# Side Chains at the Interface: A Minibinder Against a DUF4878 Domain-Containing Protein

The target is a DUF4878 domain-containing protein from Muribaculaceae.

Target sequence: MKKIFVFIAASLVLWSCSNSGKDSTDYVTYEDAEAEFAATLSASDTTEVLSAGNALMDSLRAGNIDYALSQLRSADTAGNVTEMSDELRERMRARFERFPVVEWEIDYYDFSLPGLNDLKYRTYMRARDGKSGVPAMSLMLNPVKKDGKWYLCVKDAELPAKDAANAINPKQIIGER

Starting binder: DPDFFFENSKKSKKYLKEIIDSKEPDEEDLEFLKLILEFLIESDSDDEDIKEIIELIKEYLKKNDPELYEKVIELVK

Structure prediction before any mutation:
């Protein structure tokens, strides 16, 4: 699933090689696009993203699921940010109700492309109380920067609808199996 | 689908055994263990510590709440 999303973004980046000759340079690769995006970032971007994500986690810890849902968005593979569909919003509500957040911490974050980033939290349904080995759950978010502003998007939301439409039968893509 | 994450399966096994070995089952522990069991069975992990955790929780639920145990096993089939 992640590879399909990344593959689509990488394909878009590679387009810029359309005017190649023997002396032209084809530097727009996935790595080149990552480097270009990284060069646009500053510490304020990290602070803004983490502040928003931490506030989301604190709202979940406080039991304010409506607020948490109001802060979440969807993003397509082109980086367009939209409201969550009603179906996705209700799936996220059910998850937050079933798996309460008693404690949380940042697992990791990684900025790759404007529309494809990782912000991952560990959440706990029980207080750790100084104990090790308490099972954690993960919440993976996709921070997306659009028009100079960061939005926290649900990472897996775009996969079901777009991948079903774009992932034509695997037989057609890689041959019959 | 929630992704349960065991940073260290051996430590998580130890933690869960402390709950399971407590003298008095309480409803909160049973529900917590039920949710963990449902997830771990669905994940179909090859990790030996995860398999052992599954069996520990199964035995505990079967002993302490057989109706809940049967519901969990039926639902994850």
């Amino acid at each position: 699933m992640k590879k399909i999303f990344v593959f689509i973004a990488a394909s878009l980046v590679l387009w810029s090689c359309s005017n190649s000759g023997k002396d032209s340079t084809d530097y727009v690769t996935y790595e080149d696009a990552e480097a270009e995006f990284a060069a646009t970032l500053s510490a304020s971007d990290t602070t803004e993203v983490l502040s928003a994500g931490n506030a989301l986690m604190d709202s979940l810890r406080a039991g304010n699921i409506d607020y948490a849902l109001s802060q979440l968005r969807s993003a397509d593979t082109a980086g367009n940010v939209t409201e969550m569909s009603d179906e996705l919003r209700e799936r996220m509500r059910a998850r937050f109700e079933r798996f309460p957040v008693v404690e949380w911490e940042i697992d990791y974050y990684d900025f790759s492309l404007p529309g494809l980033n990782d912000l991952k939290y560990r959440t706990y349904m029980r207080a750790r109380d100084g104990k090790s080995g308490v099972p954690a759950m993960s919440l993976m978010l996709n921070p997306v920067k659009k028009d100079g502003k960061w939005y926290l998007c649900v990472k897996d939301a775009e996969l079901p609808a777009k991948d079903a439409a774009n992932a034509i039968n695997p037989k057609q893509i890689i041959g019959e199996r | 689908d929630p992704d349960f994450f065991f940073e260290n399966s051996k430590k998580s096994k130890k933690y869960l055994k402390e709950i399971i070995d407590s003298k008095e089952p309480d409803e909160e522990d049973l529900e917590f263990l039920k949710l963990i069991l449902e997830f771990l069975i669905e994940s179909d992990s090859d990790d030996e510590d995860i398999k052992e955790i599954i069996e520990l929780i199964k035995e505990y639920l079967k002993k302490n709440d057989p109706e809940l145990y049967e519901k969990v096993i039926e639902l994850v089939k």

Every structure here was computed, and every effect on binding comes from a structure prediction model's scoring of the interface; nothing was measured.

## S12→Y and F32→V

Given S12→Y with F32→V, the model expected diminished binding, so the starting design remained the incumbent. On the binder's first helix, S12 had hydrogen-bonded to the backbone of the target's G133; Y12 lay against P135 instead. On the second helix, F32 had covered the target's M125, R126 and P135, and V32 lost P135. Valine's smaller side chain may have left that patch less well covered, but the two substitutions can't be separated.

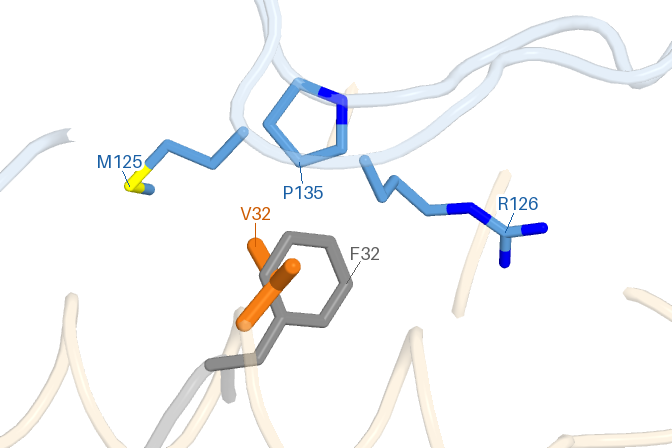
Close-up of F32→V, with the old side chain in gray, the new one in orange and the target's M125, R126 and P135 in blue. Here and below, any dashes link polar atoms that lie close in one sampled model; the text goes by what most predictions agree on, which may be fewer bonds.

## P2→Y, K11→R and L35→I

Predicted affinity after P2→Y, K11→R and L35→I stood about level with that of the incumbent, which was kept. In the binder's N-terminal loop, P2 had touched the target's F99 and M137. Y2 reached further, to R95, F96, S138 and L139, with hydrogen bonds to T123 and to the backbone of F99. R11 stayed at the margin near S132 and G133, as K11 had, while I35 gave up L35's contact with R98. Tyrosine's size and hydroxyl probably explain the added contacts, yet they brought no clear predicted gain.

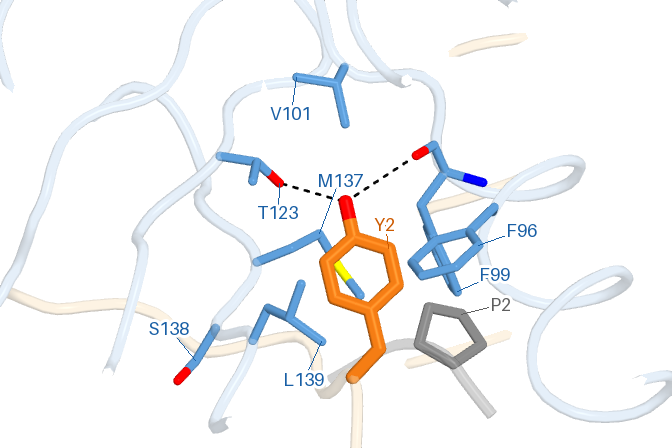
Close-up of P2→Y, the old binder laid onto the new pose, near the target's F99, T123, M137 and L139.

## P2→W

For the P2→W variant, predicted affinity relative to the incumbent stayed about level, and the incumbent stood. W2 left F99 and M137 for the target's M92, R95 and L139, and the whole pose shifted. A large aromatic ring can find greasy neighbors here, but the contacts don't show why the exchange came out even.

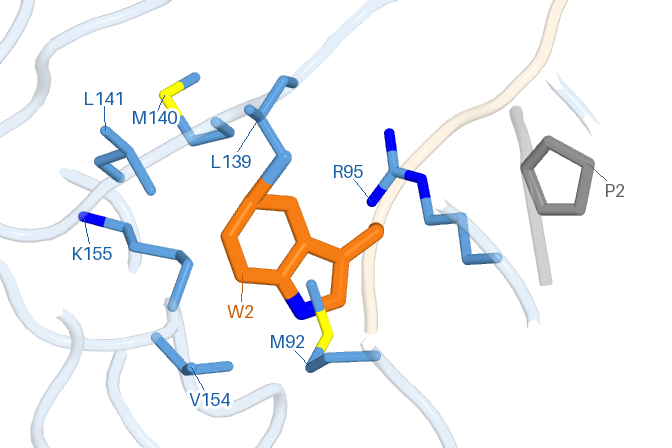
Close-up of P2→W, the old binder laid onto the new pose, near the target's M92, R95 and L139.

## P2→K

Were the binder to take on P2→K, the predicted result would be essentially no change in binding; the incumbent was retained. K2 held no lasting contact with the target, and the pose moved again. With proline, tryptophan and lysine all scoring alike, the incumbent's contacts at position 2 seem to contribute little.

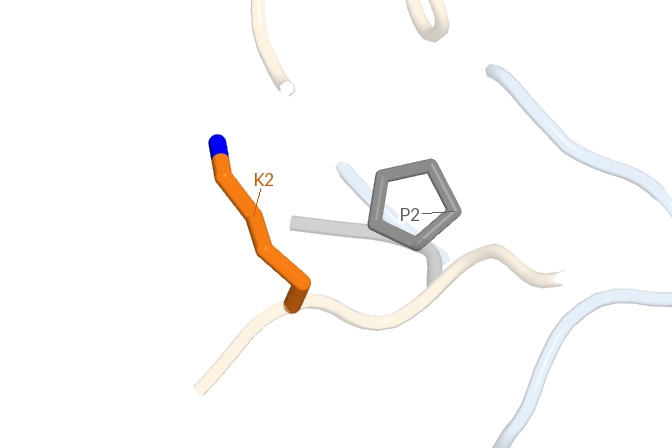
Close-up of P2→K, the old binder laid onto the new pose, with no target residue close enough to be drawn.

## F4→N

Given F4→N, the model expected binding about unaltered, and the incumbent stayed. F4, on the binder's short strand, had rested against the target's M125 and M137; N4 kept neither. The shifted pose also lost backbone hydrogen bonds from D3 to S138 and from F5 to A136. Meanwhile Y15 gained a hydrogen bond to R126, and E42 a salt bridge with R98. Those polar gains may have offset the losses.

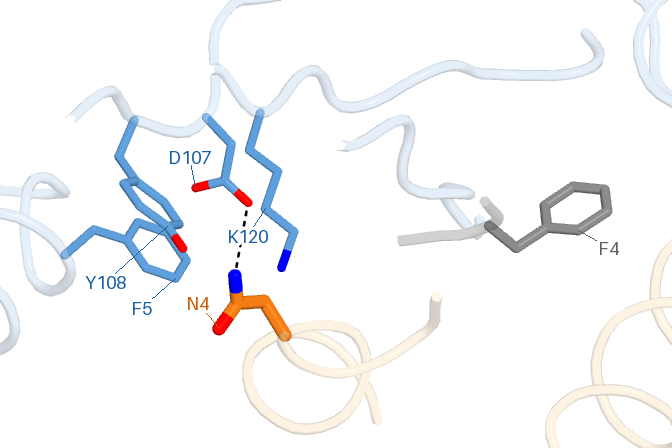
Close-up of F4→N, the old binder laid onto the new pose, near the target's D107 and K120.

## Y15→I and L35→M

Predicted affinity after Y15→I with L35→M stood far below that of the incumbent, which was kept. Y15, on the first helix, had covered the target's K131, G133, V134 and P135, while L35 had touched R98, F99 and M125. The model could not settle on a trustworthy placement for this candidate, so there are no new contacts to read, and the pair leaves the blame undivided.

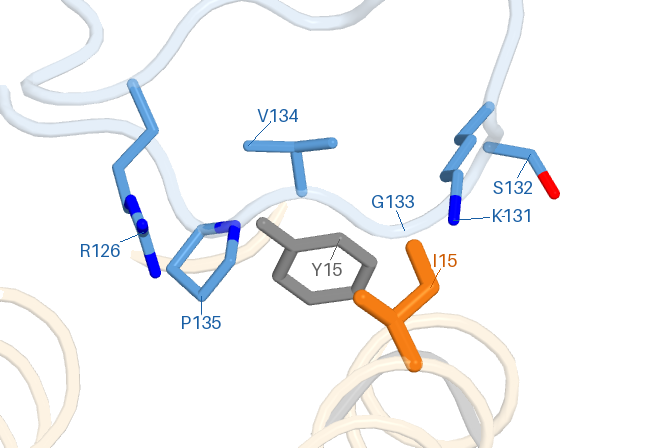
Close-up of Y15→I, the variant laid onto the earlier design's pose, near the target's K131, G133, V134 and P135.

## F4→K, F6→M and Y15→F

For the F4→K, F6→M and Y15→F variant, predicted affinity relative to the incumbent fell, so nothing was carried forward. F15 kept all four of Y15's target neighbors. On the strand, K4 lost M125 and M137, and M6 lost P135. Backbone hydrogen bonds from D3 and F5 also disappeared as the pose shifted. Charged lysine is a poor chemical match for the target's methionines, though F4→N had cost little, so the loss can't be pinned on position 4.

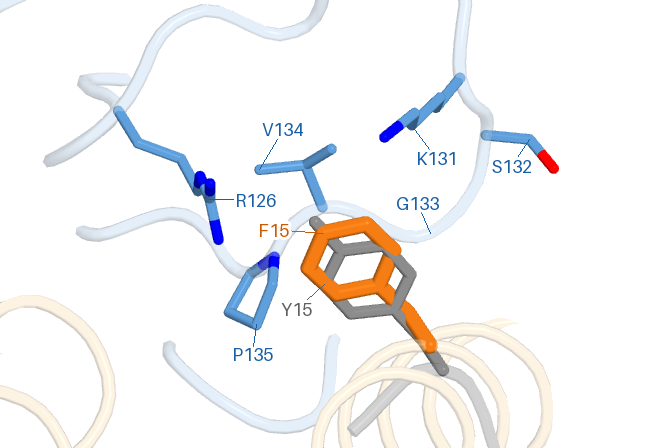
Close-up of Y15→F, the old binder laid onto the new pose, near the target's K131, G133, V134 and P135.

## F6→M and F32→Y

Were the binder to take on F6→M with F32→Y, the predicted result would be an improvement in binding, and this candidate became the incumbent. M6 kept its hold on the target's P135. Y32 stayed against M125 and R126 but released P135. Elsewhere F39 came to rest on F99 and M137, E42 formed a salt bridge with R98, and K34 no longer sat near that like-charged arginine. The new salt bridge may have helped, but the pair doesn't reveal which substitution mattered.

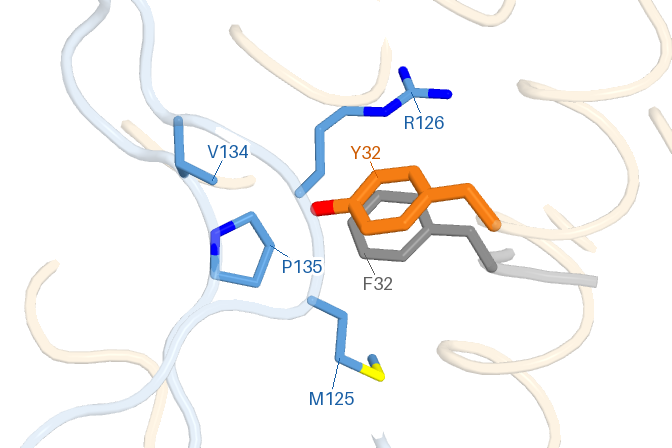
Close-up of F32→Y, near the target's M125, R126 and P135.

## Y15→F, D29→E and L35→M

Given Y15→F, D29→E and L35→M, the model expected binding about unaltered, and the incumbent held its place. F15 again covered K131, G133, V134 and P135. E29, on the second helix, preserved D29's salt bridge with the target's R126, as its matching negative charge would suggest. M35 kept M125 and added P100. D3 and F5 lost backbone hydrogen bonds, without a clear predicted penalty overall.

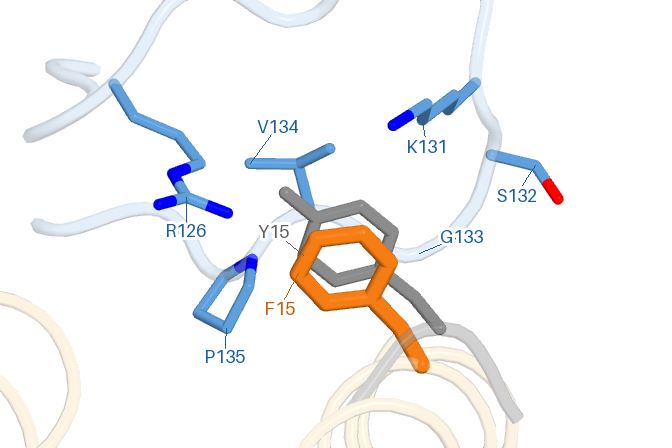
Close-up of Y15→F, near the target's K131, G133, V134 and P135.

## Y15→E

Predicted affinity after Y15→E stood far below that of the incumbent, which remained in place. E15 made a salt bridge with the target's K131 and stayed near G133, but it lost V134 and P135. This was a lone substitution, so the drop belongs to it. A charged side chain probably can't replace an aromatic ring against valine and proline, even with a lysine nearby to pair with.

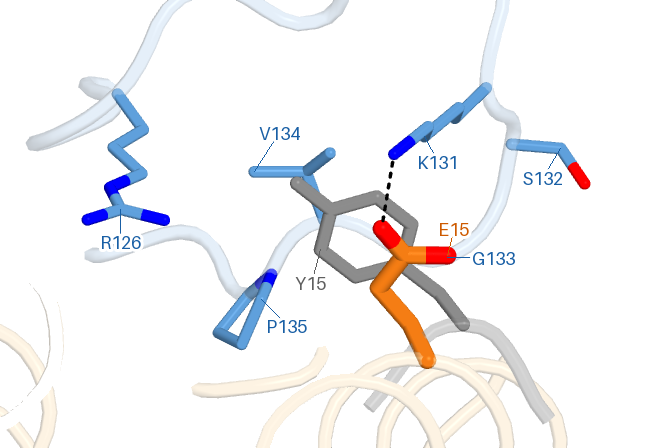
Close-up of Y15→E, near the target's K131, G133, V134 and P135.

## F5→M and L16→Q

For the F5→M and L16→Q variant, predicted affinity relative to the incumbent fell a long way, and the incumbent stayed. F5's backbone had hydrogen-bonded with that of the target's A136, and L16, on the first helix, had pressed against P135. No dependable pose emerged, so the new contacts are unknown. Polar glutamine is a doubtful partner for that proline, but F5→M may be equally to blame.

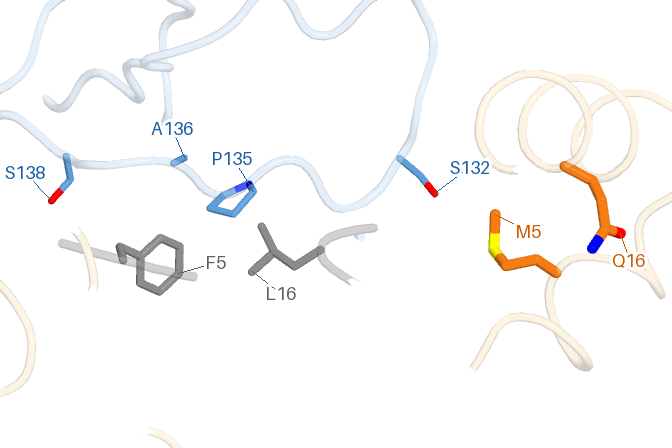
Close-up of F5→M and L16→Q, the variant laid onto the earlier design's pose, near the target's P135, A136 and S138.

## F4→M and I36→K

Were the binder to take on F4→M with I36→K, the predicted result would be a large loss of binding; the incumbent was kept. F4 had lain on the target's P135 and M137, and I36, on the second helix, on M125 and P135. Again the model gave no reliable placement. Putting lysine's charge where isoleucine met methionine and proline is a plausible cause, though the pair hides each share.

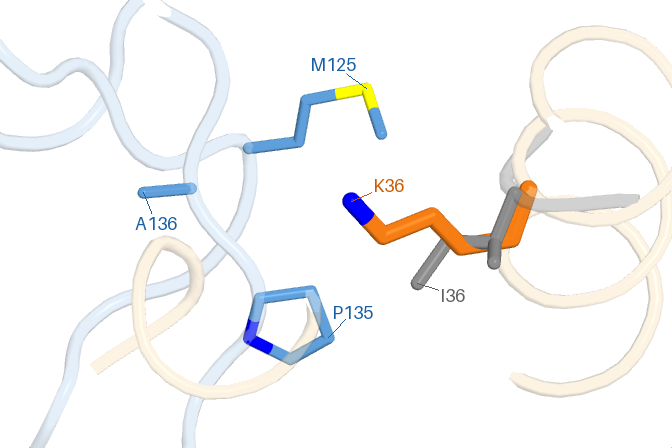
Close-up of I36→K, the variant laid onto the earlier design's pose, near the target's M125 and P135.

## L16→S, Y32→F and E38→F

Given L16→S, Y32→F and E38→F, the model expected diminished binding, and the incumbent survived. S16 lost the target's P135, consistent with its small, polar side chain. F32 regained P135 beside M125 and R126. F38 exchanged E38's salt bridge with R98 for packing against R98 and F99. F5's backbone hydrogen bond moved from A136 to S138. With three substitutions at once, no single culprit emerges.

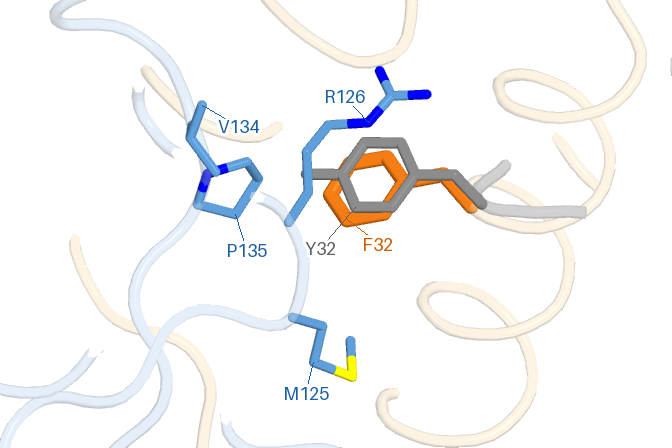
Close-up of Y32→F, near the target's M125, R126 and P135.

## K11→R

Predicted affinity after K11→R stood about level with that of the incumbent, which was unchanged. Both side chains merely grazed the target's S132 and G133 from the first helix. The swap keeps the positive charge, which fits the flat result. F5's backbone hydrogen bond with A136 dropped out, with no clear predicted cost.

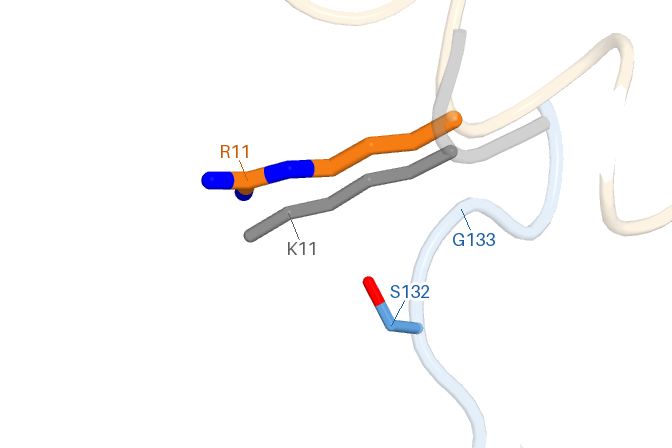
Close-up of K11→R, near the target's S132 and G133.

## I36→L

For the I36→L variant, predicted affinity relative to the incumbent rose, and L36 was carried forward. Leucine touched the same target residues, M125 and P135, as isoleucine had. Around it, Y15 gained a hydrogen bond to R126, while E28's backbone lost one to that arginine. Both side chains are hydrophobic and similar in size, so the contacts don't really explain the gain.

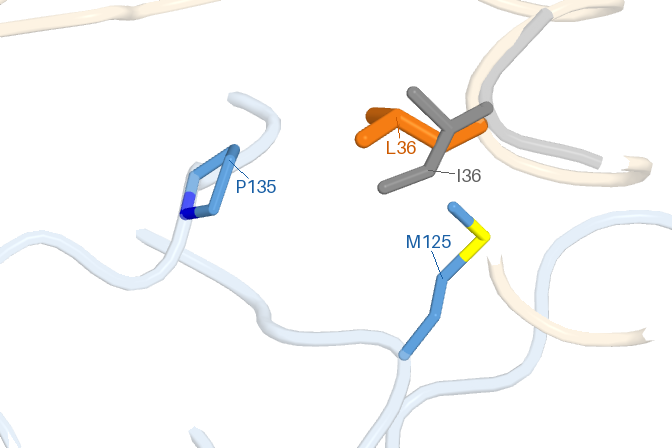
Close-up of I36→L, near the target's M125 and P135.

## D1→S, F5→Y and K11→L

Were the binder to take on D1→S, F5→Y and K11→L, the predicted result would be about no change in binding, and the incumbent stayed. S1 lost D1's glancing contact with the target's R95, and L11 kept only a light touch on G133. Y5 lost both F5's contact with R122 and its backbone hydrogen bond with A136. Why these losses carried no clear penalty isn't apparent from the contacts.

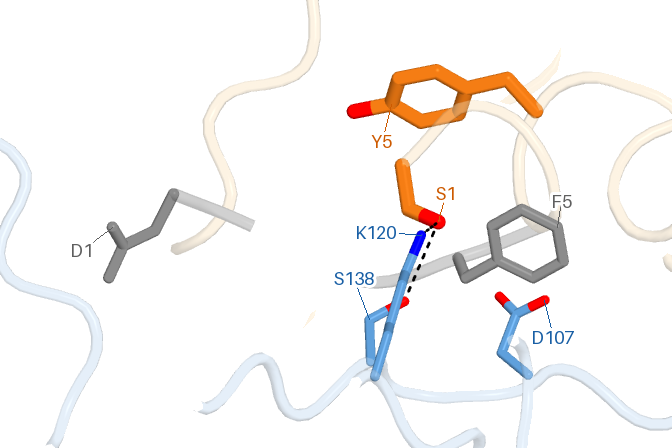
Close-up of F5→Y and D1→S, the old binder laid onto the new pose, near the target's D107, K120 and S138.

## D1→S, M6→F and E38→I

Given D1→S, M6→F and E38→I, the model expected improved binding, and all three were carried forward. F6, restored to its starting identity, still met the target's P135, and S1 only brushed R95 and A157. I38 gave up E38's salt bridge with R98 but lay against R98 and F99. F4 gained R95 and F99, and D3 a backbone hydrogen bond with M140. Isoleucine's hydrophobic side chain suits F99, but F38 had made the same contacts in a weaker-scoring candidate, so credit stays with the trio.

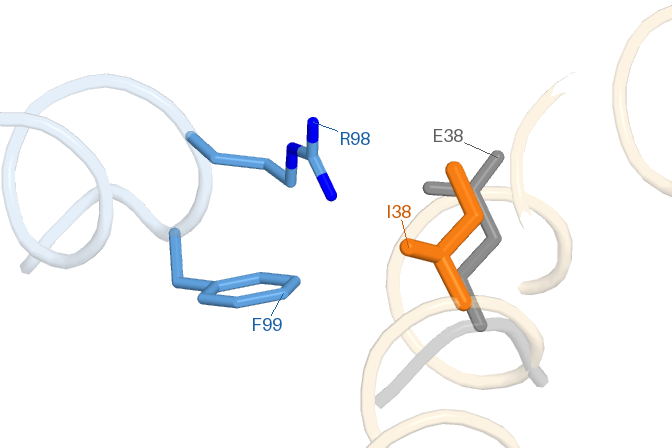
Close-up of E38→I, near the target's R98 and F99.

## D29→P

Predicted affinity after D29→P stood far below that of the incumbent, which was kept. P29 touched nothing on the target, and D29's salt bridge with R126 was gone. The pose shifted, and backbone hydrogen bonds from D3 to M140 and from F5 to S138 went too. Proline carries no charge to pair with arginine, which probably contributed.

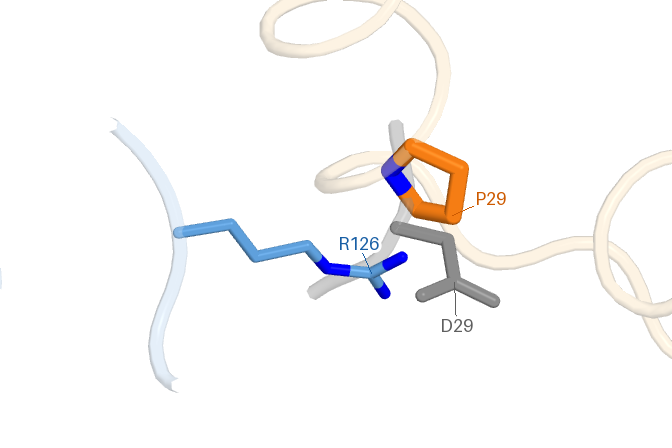
Close-up of D29→P, near the target's R126.

## The overall best

The best-scoring design was the candidate that brought in D1→S, M6→F and E38→I. Compared with the start, it carries D1→S, F32→Y, I36→L and E38→I, and its predicted binding is far better.

Final binder: SPDFFFENSKKSKKYLKEIIDSKEPDEEDLEYLKLLLIFLIESDSDDEDIKEIIELIKEYLKKNDPELYEKVIELVK

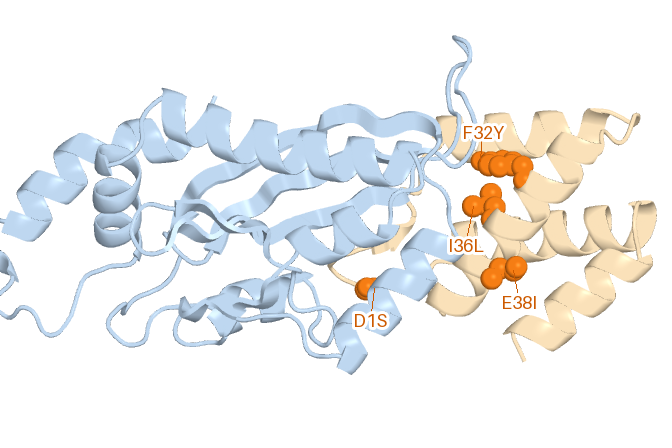
The whole final complex, target in pale blue and binder in pale orange, with the side chains that differ from the start as orange spheres.

## What this target wants from a binder

The predictions favor an aromatic side chain at position 15, against the target's K131, G133, V134 and P135. Phenylalanine kept those contacts, although one of its two groups scored worse. Glutamate alone was costly, and isoleucine came with a large loss in a pair.

At position 29 they favor a negative charge facing R126. Aspartate served, and glutamate appeared in a candidate that held level. Proline is one to avoid, whether for its missing charge or its poor fit within a helix.

Position 36 favors a hydrophobic side chain beside M125, with leucine ahead of isoleucine; lysine is suspect, though tested only alongside F4→M. Hydrophobic leucine also looks sensible at position 16 against P135, since glutamine and serine both appeared in losing groups. Position 32 seems to suit an aromatic near M125 and R126, and position 38 may suit isoleucine by R98 and F99, but neither was tested alone.

The strand's lessons are softer. Phenylalanines at 4, 5 and 6 line the final interface, yet F4→N was about neutral, F5→Y sat in a level group, and methionine at 6 appeared in both better and worse candidates. Positions 2 and 11 look forgiving, so extra contacts there promise little. The safest course the predictions favor is to protect the aromatic at 15 and the acid at 29, keep the second helix hydrophobic where it meets M125, and keep charge away from the surface around V134 and P135.